# Shaping a nanobody against a SWIM-type domain-containing protein

Let's begin with a tyrosine. It sits on a helix of our target, a SWIM-type domain-containing protein, and both the loops and the framework of a 125-residue nanobody gather around it. Every structure and every effect of a substitution here is a computational prediction, not a measurement.

The target: MQGSNEQLKRICDKIRRDKGLGRGTTAKLSALFGDRATRALEAVRRRKVKKYVYQPSGRERWVVVGRSREYMVLPDAEYCTCEDFYFQVVNGVVPHCYHILAQKIAEALKGYDLIREDDSMYEFLSKEW

The starting nanobody: QVQLVESGGGSVQAGGSLRLSCAASGSTSNILLLGWFRQAPGKEREGVAALNLLSGTIYYANSVKGRFTVSLDNAKNTVYLQMNSLKPEDTALYYCAAYSLVTTSSGRRVTKTYWGQGTQVTVSA

Computed backbone of the complex, before any changes:
């Protein structure tokens, strides 16, 4: 499990260098993360990953849009507000939920929608992040 | 450094109620999730219920929905698990867990899960 985090970092670095997803890179993601990689890649392809930038503070928030709701991702903390995160990731069963994978892949590909908002729209959730 | 102290475990007959407490101390301002897991003999540890401190969302395992309730006392940094309509299948060692952001000596921020020692819940038929 810990080794998969290092490999994910290397995969994302390669995506940044190549500015794209090669067949070999997609295969590595699927081998490491199984169905969660498939779901993450689909989410990125369908533009489900959003980056909010709040002005004038410059604060950022990452969101992955799911079927019925939106999920916040804190990439530096490798954290997600989804149930899979709590029940599987915190419990050490899997290294990441698909939302975290999607955010990391989208960030590396620049495959996300950038949304600018006023600071007055920034929610109550994070104080000193 | 986060320390977690569980209390409130014990024995009860089926249909009864218990309230578990988990007091968090230390570097609690960086806790992102605080909640409960359980492990019955011969079974793998499973998530029960938790509070997401960033979103306010509460997670429940399907097996406990409608019977268990999570609540938080912010002033005491204490999360509670109210367990009603208890069944023999709820018998387990209940662990408090905190998922926290910590800063290493190099200034890097990483995540860590802290676990309590557990409190036993036994539900007799």
């Amino acid at each position: 499990m810990q080794g998969s985090n290092e490999q994910l970092k290397r995969i994302c670095d390669k995506i940044r260098r190549d500015k794209g997803l090669g067949r070999g890179t997609t295969a590595k993601l699927s081998a490491l993360f199984g169905d969660r990689a498939t779901r993450a890649l689909e989410a990125v392809r369908r533009r489900k990953v959003k980056k909010y930038v709040y002005q004038p503070s410059g604060r950022e928030r990452w969101v992955v849009v799911g079927r019925s709701r939106e999920y916040m991702v804190l990439p530096d903390a490798e954290y997600c507000t989804c149930e899979d995160f709590y029940f599987q990731v915190v419990n050490g069963v899997v290294p990441h939920c698909y939302h975290i994978l999607a955010q990391k892949i989208a960030e590396a590909l620049k495959g996300y929608d950038l949304i600018r908002e006023d600071d007055s729209m920034y929610e109550f959730l994070s104080k000193e992040w | 450094q986060v320390q977690l102290v569980e209390s409130g475990g014990g024995s009860v007959q089926a249909g009864g109620s218990l309230r578990l407490s988990c007091a968090a101390s230390g570097s609690t301002s960086n806790i992102l999730l605080l909640g409960w897991f359980r492990q019955a003999p011969g079974k793998e540890r499973e998530g029960v219920a938790a509070l997401n401190l960033l979103s306010g969302t509460i997670y429940y395992a399907n097996s406990v929905k409608g019977r268990f309730t999570v609540s938080l006392d912010n002033a005491k940094n204490t999360v509670y698990l109210q367990m009603n309509s208890l069944k023999p299948e709820d018998t387990a060692l209940y662990y408090c867990a905190a998922y926290s952001l910590v800063t290493t000596s190099s200034g890097r921020r990483v995540t860590k899960t802290y676990w309590g020692q557990g409190t036993q819940v036994t539900v007799s038929a």

Numbering runs sequentially along each chain, not by an antibody scheme. Our tyrosine is the target's Tyr86, flanked by Phe85 and Phe87, with Tyr79 on a nearby strand and Val90 and Asn91 in a loop. All three of the nanobody's binding loops, the CDRs, reach Tyr79, while its framework residues Phe37 and Arg45 meet Asn91. Every substitution is made in the nanobody, on the best design so far, which we call the parent.

## Asn52→Ser

With Asn52→Ser, interaction with the target is predicted to be favoured. In CDR2, the asparagine hydrogen-bonds to target Tyr79 and rests against Thr81. Serine keeps that bond and meets Tyr86 instead. The nanobody shifts, and its Tyr59 gains a hydrogen bond to target Arg69, though backbone bonds to Tyr79 and Tyr86 are lost. Perhaps the smaller side chain lets the loop settle more comfortably. We carry Ser52 forward.

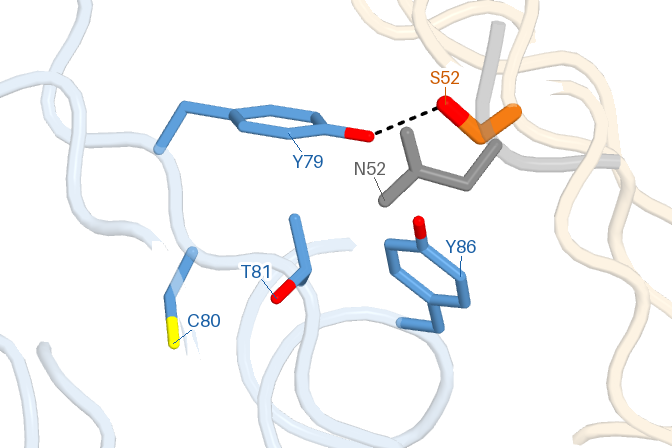
Asn52→Ser, with the old side chain in gray, the new one in orange, and target Tyr79, Thr81 and Tyr86 in blue. Each close-up shows one of several predicted models, with close polar atoms joined by dashes; a bond that most other predictions lack is treated as absent in the text.

## Thr111→Val

Thr111→Val is a probable impairment to binding, and a large one. This CDR3 threonine lies against target Ala77, and with valine the nanobody cannot be placed reliably. The two side chains are nearly the same size, so we may suspect the hydroxyl matters, although the contacts don't show how.

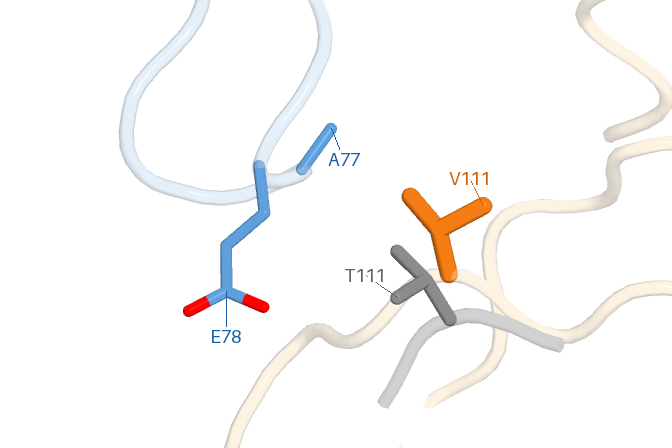
Thr111→Val laid onto the parent's pose, beside target Ala77 and Glu78.

## Gly56→Asp

In terms of predicted binding, Gly56→Asp is neither a gain nor a loss. Neither residue at this CDR2 position keeps in touch with the target, which may be why the added charge is tolerated. Nearby, the nanobody's Leu54 picks up target Leu74. We keep the parent.

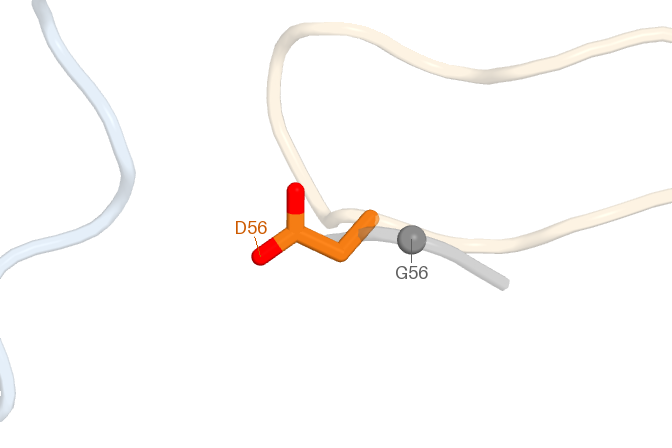
Gly56→Asp, with no target residue near enough to draw.

## Tyr99→Ile

Against the parent, Tyr99→Ile likely ties on binding. This CDR3 tyrosine hydrogen-bonds to the backbone of target Ala77 and Glu78 and nestles among Tyr79, Phe85 and Val90. Isoleucine retains only Tyr79 and Val90. However, the nanobody shifts and its framework gains contacts with target Tyr86, which may compensate. Tyr99 stays.

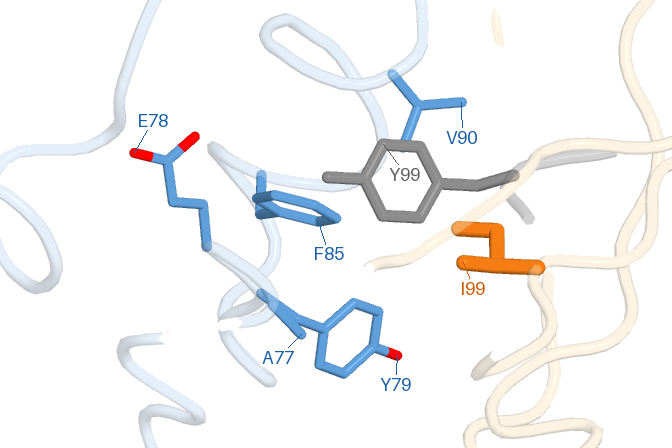
Tyr99→Ile among target Ala77, Glu78, Tyr79, Phe85 and Val90.

## Leu33→Lys

In the Leu33→Lys variant, the modelled interaction is greatly weakened. Consider where this CDR1 leucine sits: among target Tyr79, Tyr86 and Val90, a largely hydrophobic patch. With lysine, no dependable arrangement of the complex emerges. The likely reason is the cost of burying a charge among rings and methyl groups.

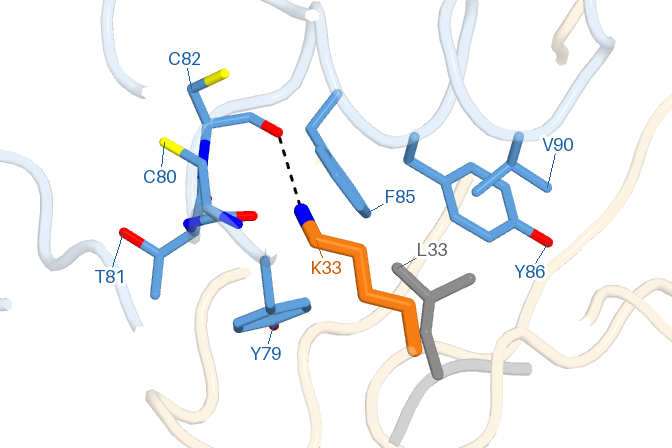
Leu33→Lys with target Tyr79, Phe85, Tyr86 and Val90.

## Tyr99→Leu

With Tyr99→Leu, binding is expected to be essentially unaffected. Leucine keeps target Tyr79 and Phe85 but gives up Val90 and the tyrosine's hydrogen bonds. Again the pose adjusts and the framework gains contacts with target Tyr86, so the hydroxyl appears dispensable. The parent stands.

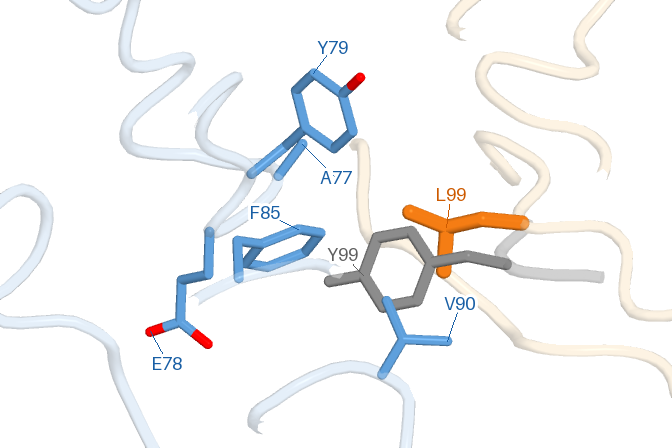
Tyr99→Leu among target Ala77, Glu78, Tyr79, Phe85 and Val90.

## Ser52→Thr

Ser52→Thr probably impairs binding. Serine hydrogen-bonds to target Tyr79 and touches Tyr86, whereas threonine only grazes Tyr79. Contacts with target Val90 and Asn91 also drop away elsewhere. Threonine still offers a hydroxyl, but its extra methyl may keep that group from lining up.

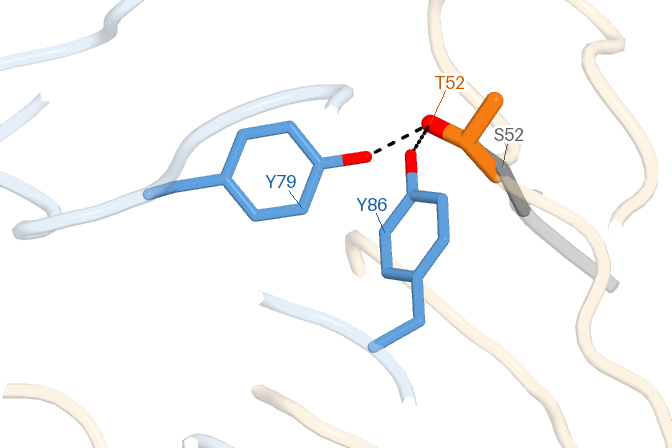
Ser52→Thr beside target Tyr79 and Tyr86.

## Ser52→Trp + Arg108→Asp

In terms of predicted binding, Ser52→Trp + Arg108→Asp is a long step backward. The nanobody docks differently. Position 52 exchanges its hydrogen bond to target Tyr79 for contact with Leu125. In CDR3, where Arg108 has no regular partner, aspartate forms salt bridges with target Lys48 and Lys50 and touches Val65. Attractive new contacts, then, can belong to a poorer complex. Tryptophan may be too bulky for the original site, but we cannot separate the two substitutions.

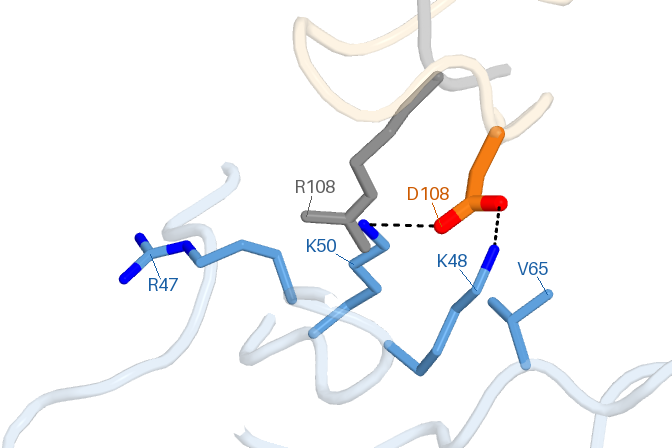
Arg108→Asp, with the parent laid onto the new pose, near target Arg47, Lys48, Lys50 and Val65.

## Asn30→Gly + Gly56→Asp

Against the parent, Asn30→Gly + Gly56→Asp likely wins on binding. Neither position, in CDR1 and CDR2 respectively, holds a lasting contact before or after. Elsewhere, framework residues Trp36, Phe37 and Ala49 engage target Tyr86, while some loop contacts lapse, including Ser52's with that ring and Tyr59's with target Arg69. Since Gly56→Asp alone is neutral, the gain seems to need Gly30, alone or in combination, perhaps because glycine allows CDR1 other backbone shapes. We carry both forward.

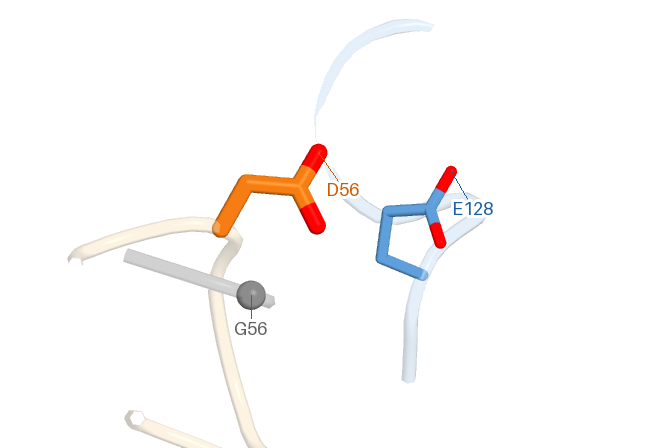
Gly56→Asp with target Glu128.

## Tyr99→Val

In the Tyr99→Val variant, computed binding is about preserved. Valine holds on to target Tyr79 and Val90, losing Phe85 and the bonds to Ala77 and Glu78. As the pose shifts, CDR2 gains contacts with target Met72 and Thr81. All three aliphatic replacements tie, suggesting that hydrophobic contact is enough here. We keep the tyrosine.

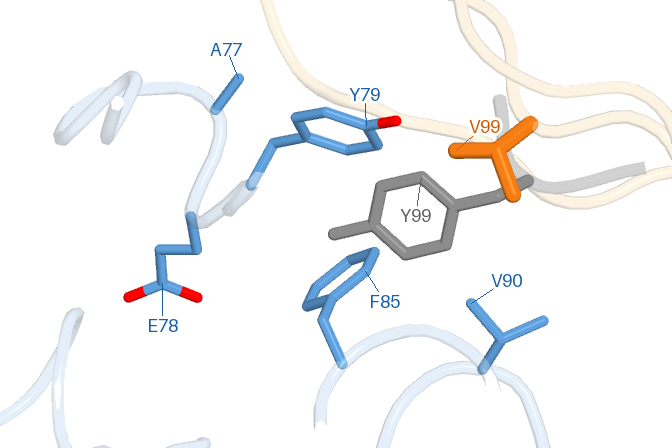
Tyr99→Val among target Ala77, Glu78, Tyr79, Phe85 and Val90.

## Lys112→Tyr

With Lys112→Tyr, interaction with the target is predicted to be favoured. Neither side chain at this CDR3 position consistently reaches the target, and the nanobody's Thr113 and Trp115 actually let go of target Val90 and Asn91. The contacts leave this gain unexplained. Tyr112 joins the parent.

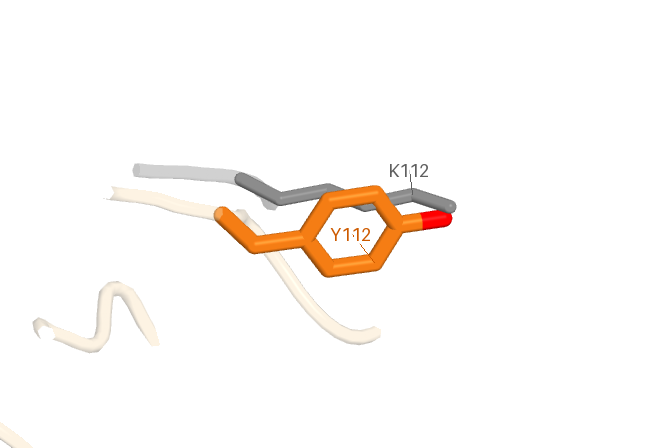
Lys112→Tyr, with no target residue within drawing range.

## Leu32→Asn

Leu32→Asn probably impairs binding severely. The CDR1 leucine leans on target Tyr79, and with asparagine the prediction settles on no trustworthy pose. A polar amide is presumably a poor replacement for hydrocarbon against that ring, though the shape of the loop could also suffer.

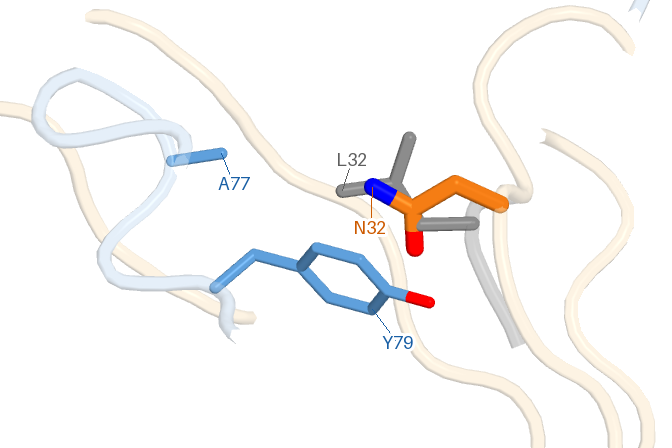
Leu32→Asn laid onto the parent's pose, beside target Ala77 and Tyr79.

## Ser52→Asn

In terms of predicted binding, Ser52→Asn is a step backward. Restoring the original residue keeps the hydrogen bond to target Tyr79, but the nanobody's Tyr59 no longer rests against target Thr81. Serine therefore beats asparagine in two backgrounds, which suggests that size matters here as well as hydrogen bonding.

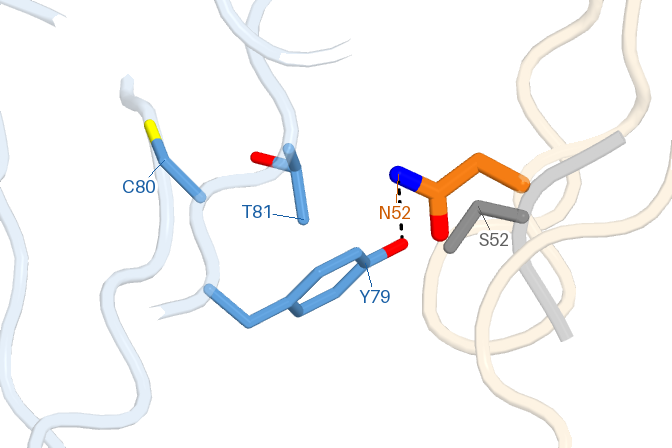
Ser52→Asn beside target Tyr79, Cys80 and Thr81.

## Leu33→Phe

Against the parent, Leu33→Phe likely loses on binding. Leucine spans target Tyr79 and Tyr86, whereas phenylalanine leaves Tyr79 to lie against Tyr86 and Val90. The loops gain some contacts, but the framework loses others with target Tyr86 and Asn91. Taken with the lysine result, this suggests that the position needs a fitting shape as well as hydrophobicity.

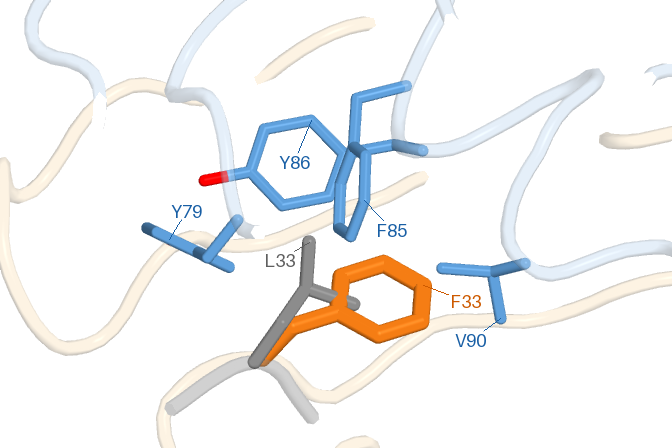
Leu33→Phe with target Tyr79, Phe85, Tyr86 and Val90.

## Tyr59→Ser

In the Tyr59→Ser variant, the modelled interaction is much weaker. This CDR2 tyrosine stretches across target Thr81, Glu83, Tyr86 and Phe87, and hydrogen-bonds to the backbone of Thr81. Serine keeps only Glu83 and Phe87. It seems too short either to cover that surface or to deliver its hydroxyl to the same spot.

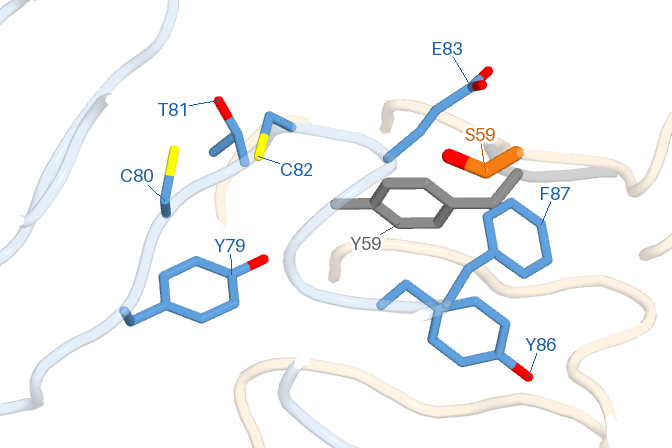
Tyr59→Ser with target Thr81, Glu83, Tyr86 and Phe87.

## Ser52→Gln + Val110→Ser

With Ser52→Gln + Val110→Ser, binding is expected to be disfavoured. Glutamine keeps the bond to target Tyr79, and also touches Thr81 and bonds to its backbone, but the nanobody's Tyr59 comes off target Tyr86. Position 110, in CDR3, has no stable partner either way. Crowding at 52 would fit the earlier variants, although Ser110 may share the blame.

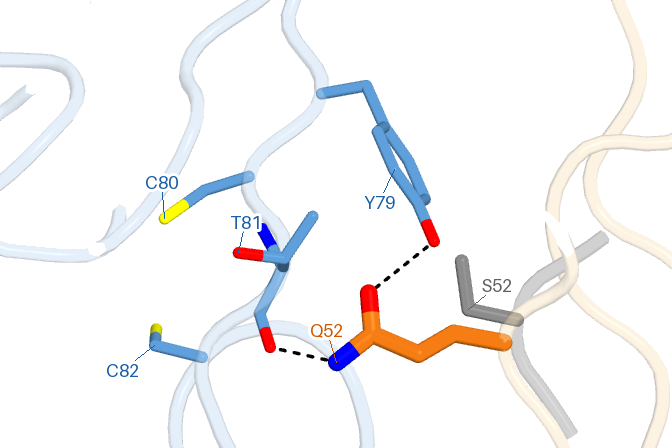
Ser52→Gln beside target Tyr79, Cys80, Thr81 and Cys82.

## Ser55→Asp

Ser55→Asp is a probable improvement in binding. The CDR2 serine merely brushes target Thr81, while aspartate sits against it and forms a salt bridge with Arg69. Elsewhere, the nanobody's Leu32 gains target Leu74 and a backbone bond to Tyr79, and its Leu54 gains target Met72. Pairing opposite charges plausibly secures this edge of the interface. We carry Asp55 forward.

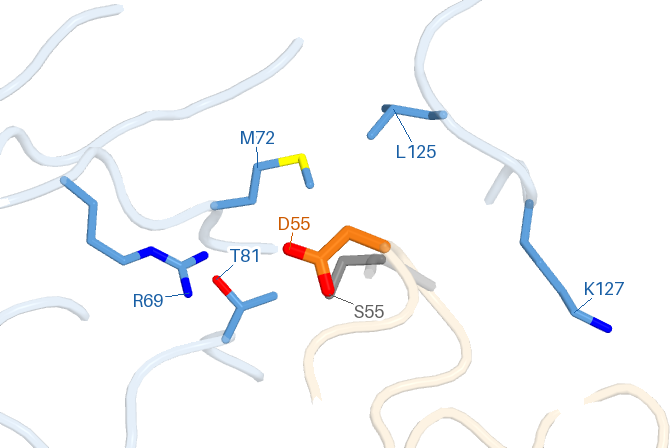
Ser55→Asp with target Arg69, Met72 and Thr81.

## Leu32→Val + Tyr59→Met

In terms of predicted binding, Leu32→Val + Tyr59→Met is a large step backward. The shorter valine keeps touching target Tyr79 but loses the backbone bond to it and the contact with Leu74. Methionine still covers target Glu83, Tyr86 and Phe87 and adds Cys82, yet loses Thr81, hydrogen bond included. The nanobody's Leu33 also parts from target Tyr79. Both positions are sensitive in earlier variants, so either substitution could be responsible.

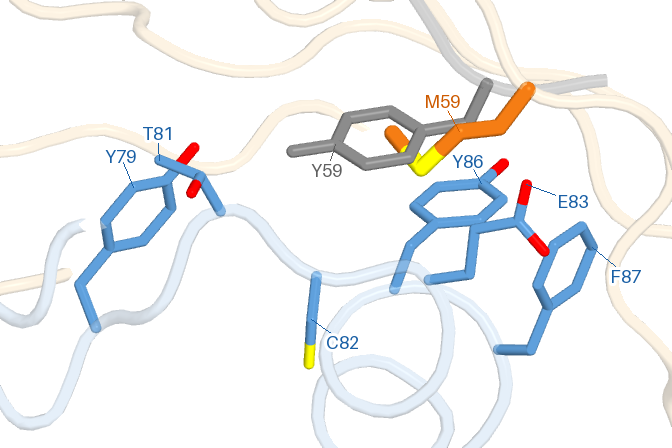
Tyr59→Met with target Thr81, Cys82, Glu83, Tyr86 and Phe87.

## Asn30→Gly + Asn52→Ser + Ser55→Asp + Gly56→Asp + Lys112→Tyr

These five substitutions make up our best design. It is predicted to bind far better than the starting nanobody, and its interface is modelled with confidence.

The final sequence: QVQLVESGGGSVQAGGSLRLSCAASGSTSGILLLGWFRQAPGKEREGVAALSLLDDTIYYANSVKGRFTVSLDNAKNTVYLQMNSLKPEDTALYYCAAYSLVTTSSGRRVTYTYWGQGTQVTVSA

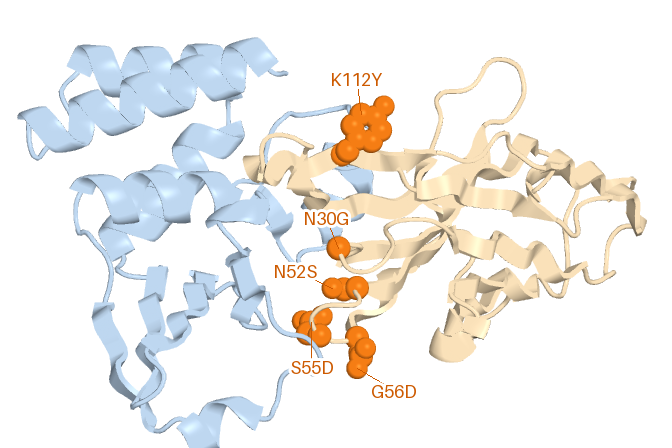
The whole final complex, with the target in pale blue, the nanobody in pale orange, and side chains that differ from the start as orange spheres.

So what does this target want? The predictions favour well-fitted hydrophobic cover for its Tyr79 and Tyr86. On the nanobody, that means leucines at 32 and 33, and a tyrosine at 59 that lies along the target's helix while bonding to the backbone of Thr81. Leu54 and the framework's Phe37 and Arg45 also take part, though no variant tests them.

They favour a small hydrogen-bonding serine at 52, an aspartate at 55 facing target Arg69, and threonine over valine at 111. Position 99 is more forgiving, accepting tyrosine, isoleucine, leucine or valine. Tyr112, and Gly30 together with Asp56, are favoured without any lasting contact of their own.

And they warn against a charge or a bulky ring at 33, a polar residue at 32, a short side chain at 59, and anything larger than serine at 52, even when it comes with new contacts.